# Side-chain swaps in a minibinder against an Akkermansia MarR regulator

This site on a MarR family transcriptional regulator from Akkermansia posed a mixed chemical problem. Phenylalanine and methionine side chains lay among charged and polar groups, so a binder had to cover greasy surface while compensating the groups it stripped of water.

Target sequence: MADPFTISFLMKMITDRVDMMLTRGLTLERVTASQGRVLAYLMSRDGENVSQRDIERHLGVSHTTAKGIVQRLEQKGWVTTAFDSEDGRLKNVYLTDMSRGVHESICQQIGVIENTLLDGVPEESRSMLRDLLRRMYDNLK

Starting minibinder, 79 residues: SEVKKGKKKMKKIVEKFLKKLAKKYGLSKEQVDFYASLALGKADMIEDDSDDLEALDDAIASMKIWMVWIPQHLILVNF

Folding the sequences together gives this model.
């Protein structure tokens, strides 16, 4: 490829490849990358009420996107949903016993992807890269 | 299978789409192949004999998103 990609196009290419790698690593669990990220988030918050809105904010995705991911996870038996008893406007998402069995596999695959992504990147550069990406994220909120 | 039929249809859609862009922007064979690999990346992960229709739907959604990103990118870099 002779043309330089814009930074936004590069980020799209990288995230697409990360999603494919996560999906491949979770083939036996039969979850997509987005589904795996939601499950990992819920697992990190185990014992707490997590609303669909919390998922939207954590993953930085639209309401429609978060709703679709949660619906597919519920259809597959990985989660259940229920409206919050104290605030009926909040739709809470709960892990099932079925999903708890894949926790280690999901965490392992996320770690493998991160190591692969950063292969050949010096440690000092990783801190700067993180700061720059955070700045770009903040510019677009 | 439904998956195999769906993947064939996606490949034809992407091929026709990229042929038009290649004419418009003078894309090389290598560039066309690269953009095709982006648009069809998730489809290529699904085995032809699979019955995973959810994976097929996800691949179709990914293809459609790339069909928006690729021409917008080409506009920007060819200005």
């Amino acid at each position: 490829m002779a043309d330089p990609f814009t930074i936004s196009f590069l980020m799209k290419m990288i995230t697409d490849r990360v999603d494919m790698m996560l999906t491949r690593g979770l083939t036996l669990e039969r979850v997509t990358a987005s589904q795996g990220r939601v499950l990992a988030y819920l697992m990190s918050r185990d014992g707490e009420n997590v609303s669909q809105r919390d998922i939207e904010r954590h993953l930085g995705v639209s309401h429609t996107t978060a709703k679709g991911i949660v619906q597919r996870l519920e259809q597959k038996g990985w989660v259940t949903t229920a409206f919050d008893s104290e605030d009926g406007r909040l739709k809470n998402v709960y892990l099932t016993d079925m999903s708890r069995g894949v926790h280690e596999s999901i965490c392992q695959q996320i770690g493998v992807i991160e190591n692969t992504l950063l292969d050949g990147v010096p440690e000092e550069s990783r801190s700067m890269l993180r700061d720059l990406l955070r700045r770009m994220y903040d510019n677009l909120k | 299978s439904e998956v195999k039929k769906g993947k064939k249809k996606m490949k034809k859609i992407v091929e026709k789409f990229l042929k038009k862009l290649a004419k418009k922007y003078g894309l090389s064979k290598e560039q066309v192949d690269f953009y095709a690999s982006l648009a069809l990346g998730k489809a290529d992960m699904i085995e032809d004999d699979s019955d995973d229709l959810e994976a097929l739907d996800d691949a179709i959604a990914s293809m459609k998103i790339w069909m928006v990103w690729i021409p917008q990118h080409l506009i920007l870099v060819n200005f």

All structures and outcomes here were computed rather than measured, and real binding may differ.

In the starting model, the binder's second and third helices met the target. Binder Phe34, Tyr35, Leu38, Trp66, Trp69 and His73 gathered around target Phe5, Phe9 and Met13, while binder Glu54 reached target Gln35, Arg72 and Lys76. Each step applied one or more swaps to the reference, meaning the best design up to that point.

## Step 1: Leu38Ile, Lys42Met and Glu54Lys

The Leu38Ile, Lys42Met and Glu54Lys mutant was predicted to bind far less avidly than the starting design. It had no reliable pose, so only the old contacts offered clues. Leu38 had rested against target Phe9 and Met13, Lys42 had grazed target Asp19 and Met20, and Glu54 had formed salt bridges with target Arg72 and Lys76. A lysine facing those cations plausibly caused repulsion, but no swap was isolated. The start remained the reference.

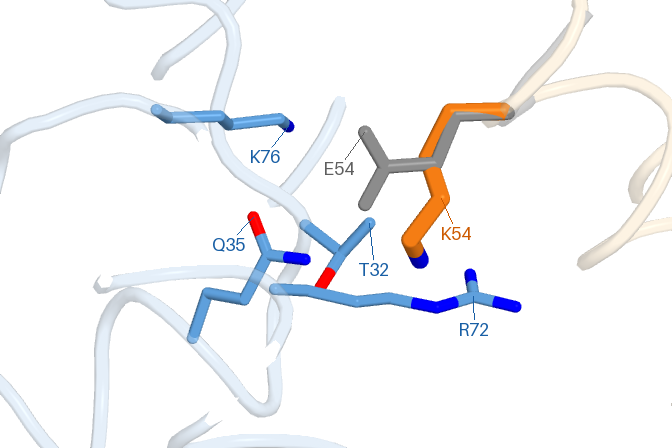
Glu54Lys, laid onto the earlier design's pose, with the old side chain gray, the new one orange, and target Thr32, Gln35, Arg72 and Lys76 blue. These views use one predicted model apiece and draw its polar contacts as dashes; the text goes by what most predictions agree on, which may be fewer bonds.

## Step 2: Glu54Asp

The Glu54Asp variant bound more tightly than the reference in the model. This third-helix residue kept its hydrogen bond to target Gln35 and its salt bridges with Arg72 and Lys76. Elsewhere, binder Asp51 gained a salt bridge with target Arg30, and binder Asp58 met target Thr32. Aspartate is a methylene shorter than glutamate, which may have let this region sit closer. The swap was carried forward.

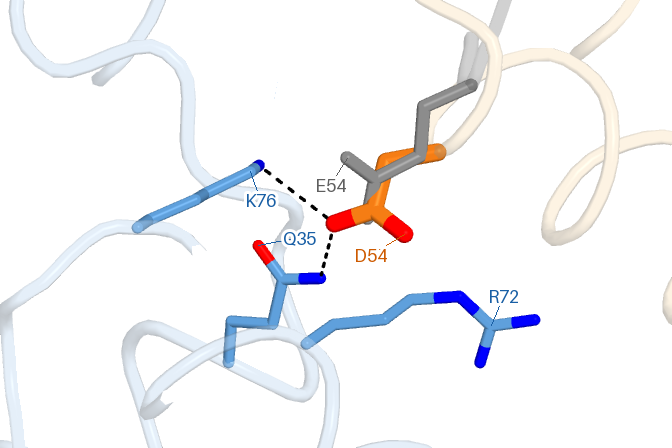
Glu54Asp with target Gln35, Arg72 and Lys76.

## Step 3: Asp58Gln

With Asp58Gln, the binder was expected to bind far less readily. Asp58, in the third helix, had leaned on target Thr32, whereas the variant could not be placed with confidence. Losing the negative charge may have mattered, but that contact alone did not explain so large a drop. The swap was discarded.

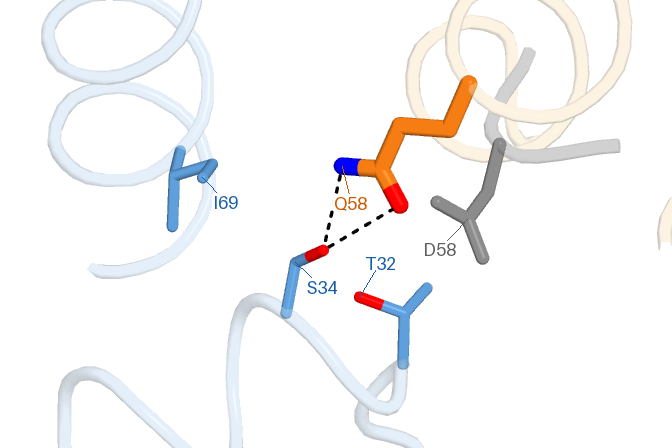
Asp58Gln with target Thr32, Ser34 and Ile69.

## Step 4: Ile65Asp

Carrying Ile65Asp, the binder was predicted to attach more firmly. The third-helix isoleucine had only brushed target Lys12, while aspartate formed a salt bridge with it. Binder Asp52 also came against target Arg30. Giving the lysine a charged partner in place of a hydrocarbon probably accounted for the gain, and this variant became the reference.

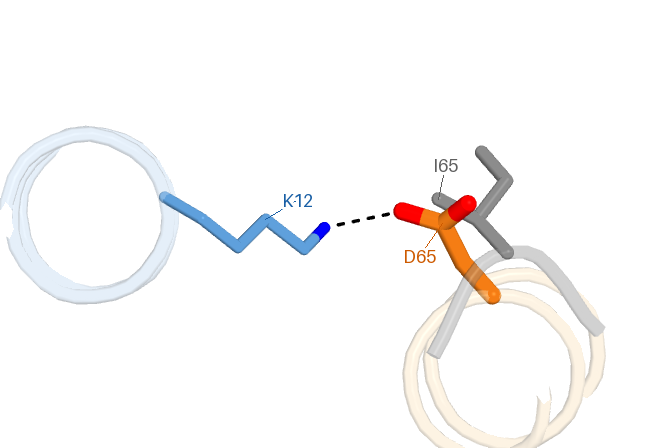
Ile65Asp with target Lys12.

## Step 5: Lys42His

The Lys42His mutant was expected to bind about as avidly as the reference. In the second helix, Lys42 had paired with target Asp19 and touched Met20. Histidine stayed against those residues but traded the salt bridge for a hydrogen bond to target Asp16. Binder Asp58 and Ser62 gained hydrogen bonds, while Asp52 left target Arg30. The changes apparently balanced, and Lys42 stayed.

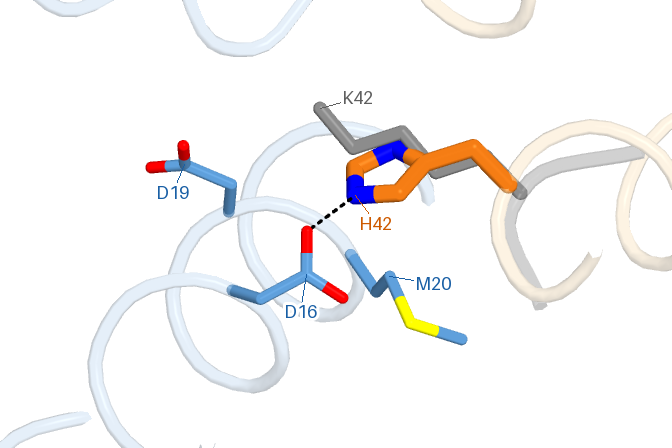
Lys42His with target Asp16, Asp19 and Met20.

## Step 6: Asp58Glu, His73Tyr and Phe79Gln

The variant with Asp58Glu, His73Tyr and Phe79Gln was modelled as binding more tightly than the reference. Glu58 kept the charge, with a longer reach, and hydrogen-bonded to target Thr32 and Ser34. Further along the third helix, Tyr73 retained histidine's contacts with target Phe5 and Phe9, added Thr6 and hydrogen-bonded to Asp3. Terminal residue 79 made no lasting contact in either form, and binder Asp52 lost touch with target Arg30. Positions 58 and 73 were the likelier contributors, though neither could be credited alone. All three swaps were carried forward.

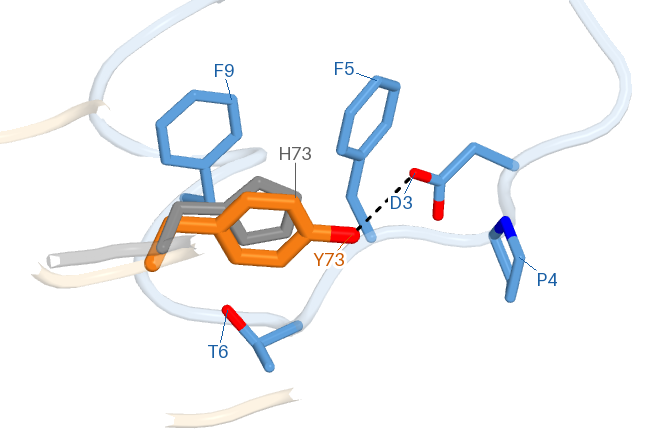
His73Tyr with target Asp3, Pro4, Phe5, Thr6 and Phe9.

## Step 7: Val77Leu

With Val77Leu, predicted binding stayed much as before. Valine, late in the third helix, had only skimmed target Thr6, and leucine made no consistent contact. There seemed to be little to lose at this rim position, and the reference was unchanged.

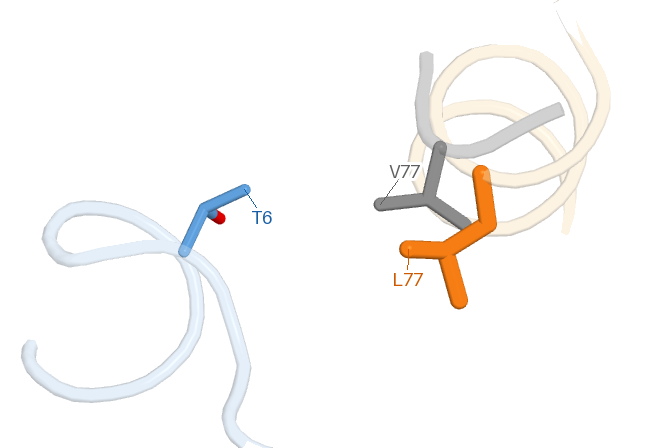
Val77Leu with target Thr6.

## Step 8: Phe34Arg, Asp54Glu and Glu58Leu

Carrying Phe34Arg, Asp54Glu and Glu58Leu, the binder was expected to attach far less firmly. Phe34 had touched target Met1, Phe5 and Met13, of which arginine kept only Phe5. Residue 54 lost its hydrogen bond and salt bridges, merely grazing target Gly68, Ile69 and Arg72. Leucine's side chain could not hydrogen-bond to target Thr32 or Ser34, and binder Asp51 parted from target Arg30. Collapse of this polar network probably outweighed new packing by binder Ile70 and Tyr73, but each swap's share was unknown. None was kept.

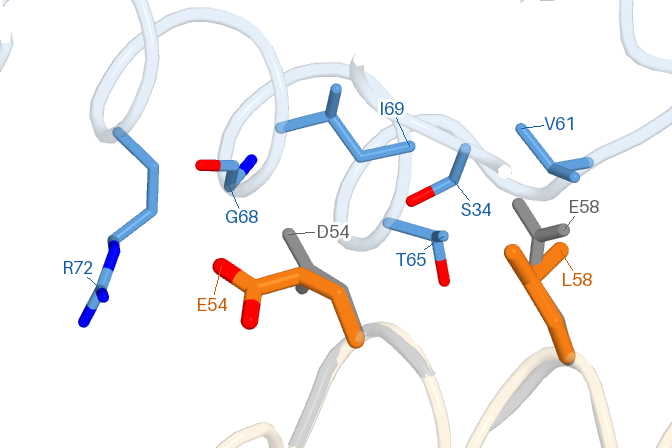
Asp54Glu and Glu58Leu, with the old binder laid onto the new pose, and target Ser34, Val61, Thr65, Gly68, Ile69 and Arg72.

## Step 9: Trp66Asn

The Trp66Asn mutant was predicted to bind far less avidly than the reference. From the middle of the third helix, tryptophan had covered target Phe9, Lys12, Met13 and Asp16. Asparagine preserved the hydrogen bond to Asp16 but none of that packing, suggesting that the large ring was what mattered. Binder Lys42, Met45 and Tyr73 also lost contacts, and binder Asp65 sat near the like charge of target Asp16. Trp66 was retained.

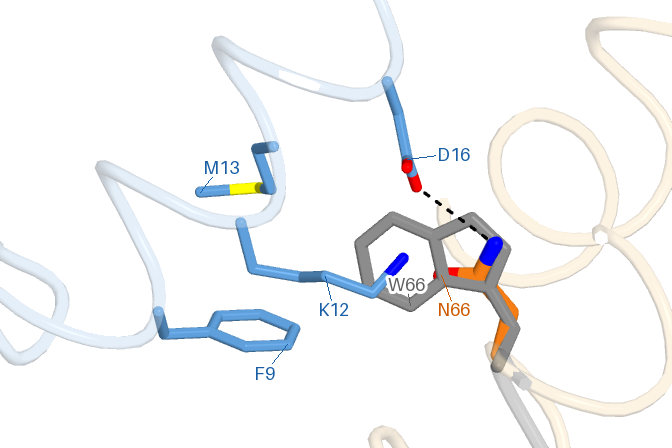
Trp66Asn with target Phe9, Lys12, Met13 and Asp16.

## Step 10: Leu76Gln

The Leu76Gln variant bound about as tightly as the reference in the model. Either side chain, near the end of the third helix, made only glancing contact with target Thr6, so polarity seemed to matter little there. Leu76 stayed.

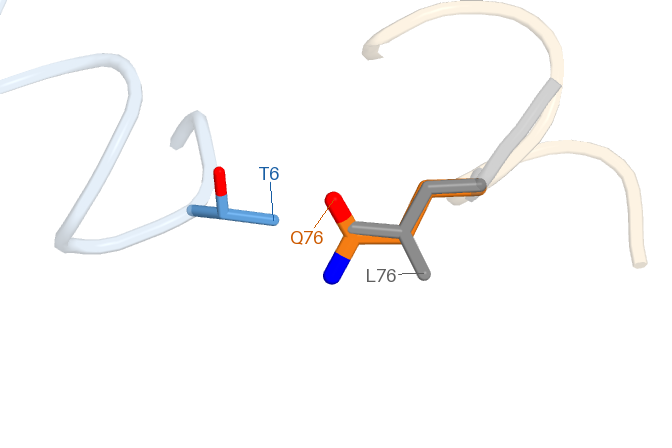
Leu76Gln with target Thr6.

## Step 11: Val77Ser

With Val77Ser, the binder was expected to bind about as readily as before. Serine lost valine's faint contact with target Thr6, as leucine had. Tolerance of both larger and smaller, polar residues suggested a minor role for this position. The swap was not adopted.

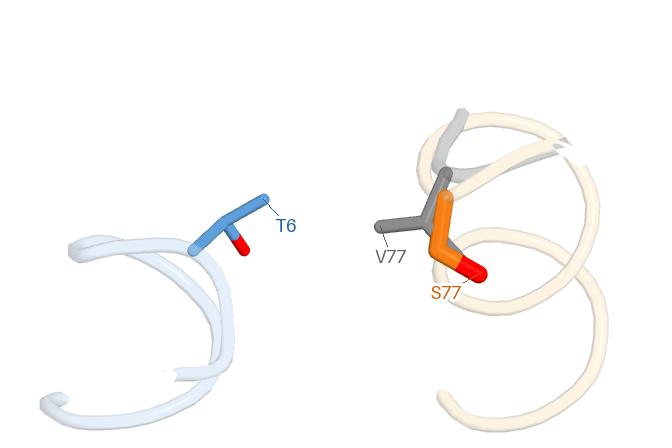
Val77Ser with target Thr6.

## Step 12: Ser50Asp, Trp69His and Tyr73Asn

Carrying Ser50Asp, Trp69His and Tyr73Asn, the binder was predicted to attach far less firmly. Loop residue 50, previously free of the target, gained a salt bridge with its Arg30. His69 kept tryptophan's contacts with target Phe9 and Lys12 but lost Ser8. Asn73 still met target Phe5 and Phe9, but gave up the bond to Asp3 and exchanged packing against Thr6 for a hydrogen bond to its backbone. Shrinking the aromatic residues probably cost more than the salt bridge and new contacts from binder Ile70, Leu76 and Val77 returned, although the swaps were not separated. The reference stood.

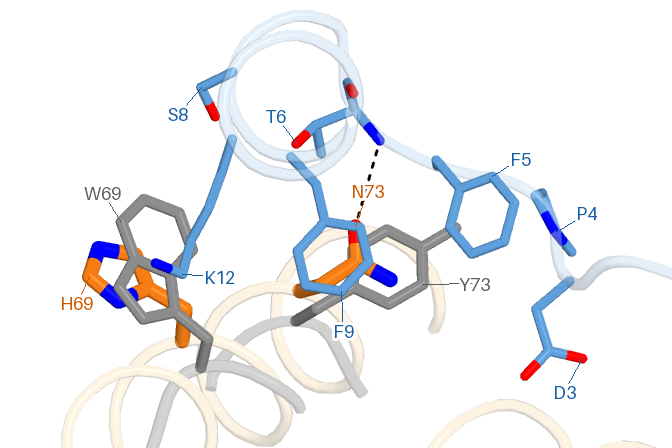
Tyr73Asn and Trp69His with target Asp3, Pro4, Phe5, Thr6, Ser8, Phe9 and Lys12.

## Step 13: Ala61Lys

The Ala61Lys mutant was expected to bind much as the reference did. Neither residue at this third-helix position held a contact with the target, so the added charge presumably stayed in solvent. Ala61 was kept.

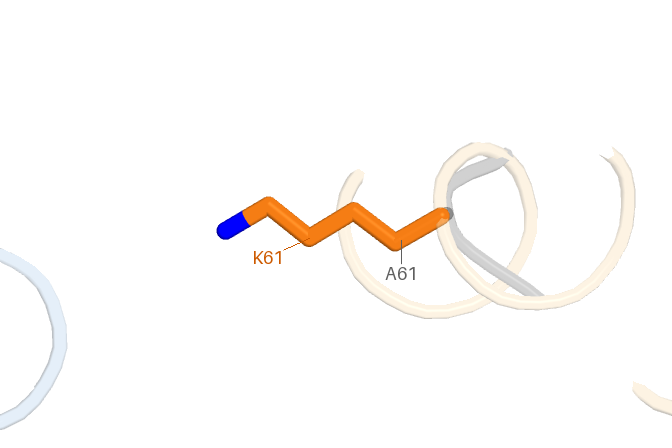
Ala61Lys, with no target residue near enough to be drawn.

## Step 14: Asp54Ser

The Asp54Ser variant was modelled as binding less tightly than the reference. Serine still hydrogen-bonded to target Gln35 and touched Arg72, but could not form salt bridges with Arg72 or Lys76. Binder Asp57 paired with target Arg72 instead, apparently without making up for the missing charge. The swap was dropped.

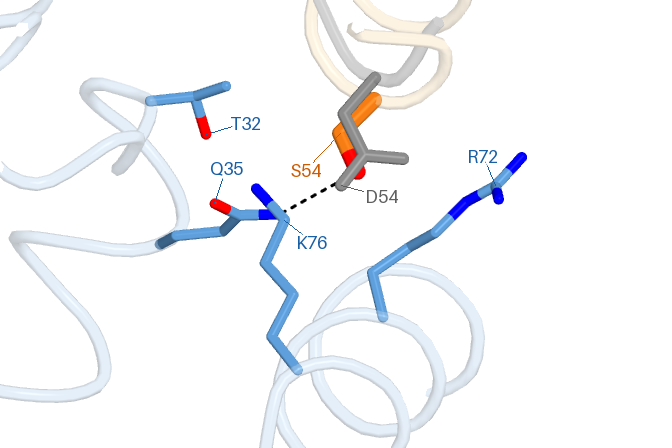
Asp54Ser with target Thr32, Gln35, Arg72 and Lys76.

## Step 15: Phe34Lys

With Phe34Lys, computed binding was about the same as before. This second-helix residue stayed against target Phe5 but lost Met1 and Met13. Lysine's aliphatic stem may have supplied enough packing, which hinted that the similar Phe34Arg was not the main problem in step 8. Phe34 remained.

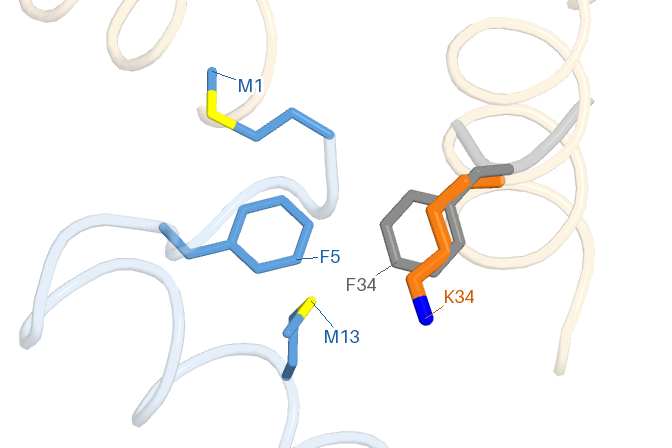
Phe34Lys with target Met1, Phe5 and Met13.

## Step 16: Tyr73Phe

Carrying Tyr73Phe, the binder was predicted to attach with roughly equal firmness. Removing the hydroxyl removed the hydrogen bond to target Asp3, while the ring still lay against Phe5, Thr6 and Phe9. The ring therefore seemed more important than that bond. The reference kept Tyr73.

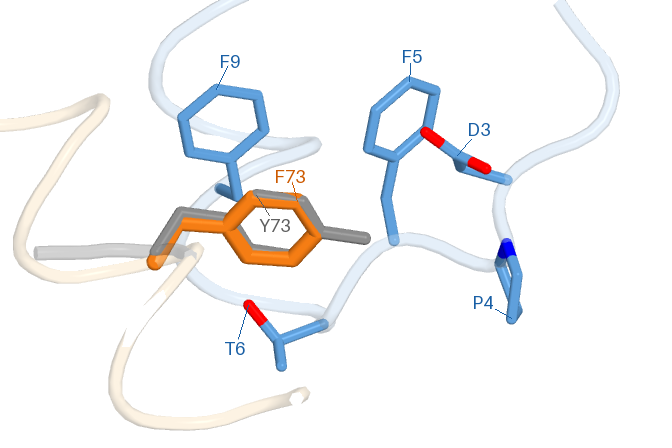
Tyr73Phe with target Asp3, Pro4, Phe5, Thr6 and Phe9.

## Step 17: Asp54Glu

The Asp54Glu mutant was expected to bind less avidly than the reference. Glutamate maintained the salt bridges with target Arg72 and Lys76 but lost the hydrogen bond to Gln35. Binder Asp57 gained a salt bridge with target Arg72, while binder Asp51 lost its own with target Arg30. Together with steps 2 and 14, this suggested that length mattered as well as charge. Asp54 stayed.

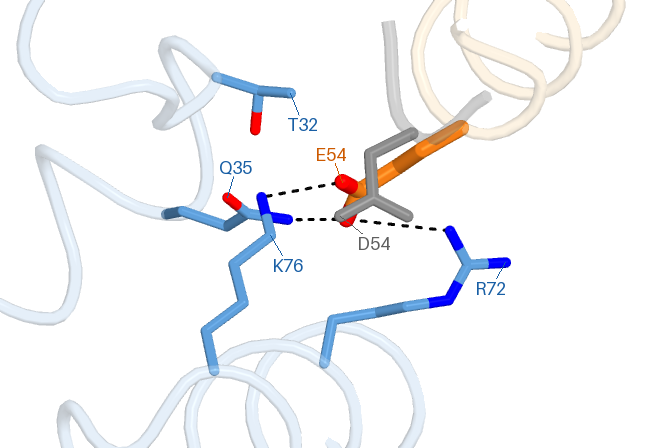
Asp54Glu with target Thr32, Gln35, Arg72 and Lys76.

## The final design

The best design overall came from step 6 and carried Glu54Asp, Asp58Glu, Ile65Asp, His73Tyr and Phe79Gln. It was predicted to bind far better than the start, with a confidently modelled interface.

Final sequence: SEVKKGKKKMKKIVEKFLKKLAKKYGLSKEQVDFYASLALGKADMIEDDSDDLDALDEAIASMKDWMVWIPQYLILVNQ

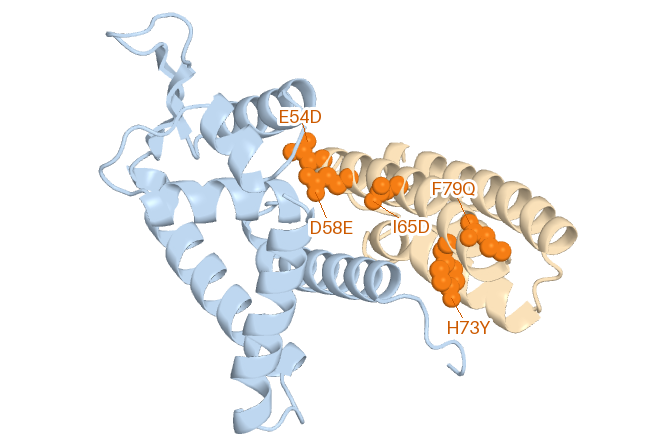
The final complex, with the target pale blue, the binder pale orange and the side chains that differ from the start as orange spheres.

## What this target wants from a binder

The predictions favored large aromatic side chains over target Phe5, Phe9 and Met13. The evidence was clearest for binder Trp66, while Trp69 was changed only alongside other residues. Tyrosine and phenylalanine served about equally at 73. Binder Tyr35, Leu38 and Met45 added packing but were not tested individually.

At the polar contacts, the predictions favored acids on the binder: aspartate at 54 for target Gln35, Arg72 and Lys76, aspartate at 65 for target Lys12, and probably glutamate at 58 for target Thr32 and Ser34. Binder positions 34, 42, 61, 76 and 77 tolerated the single swaps tried.

The models argued against lengthening or neutralizing binder Asp54, removing the charge at 58, and shrinking the aromatic residues, even where a smaller side chain could still form a hydrogen bond.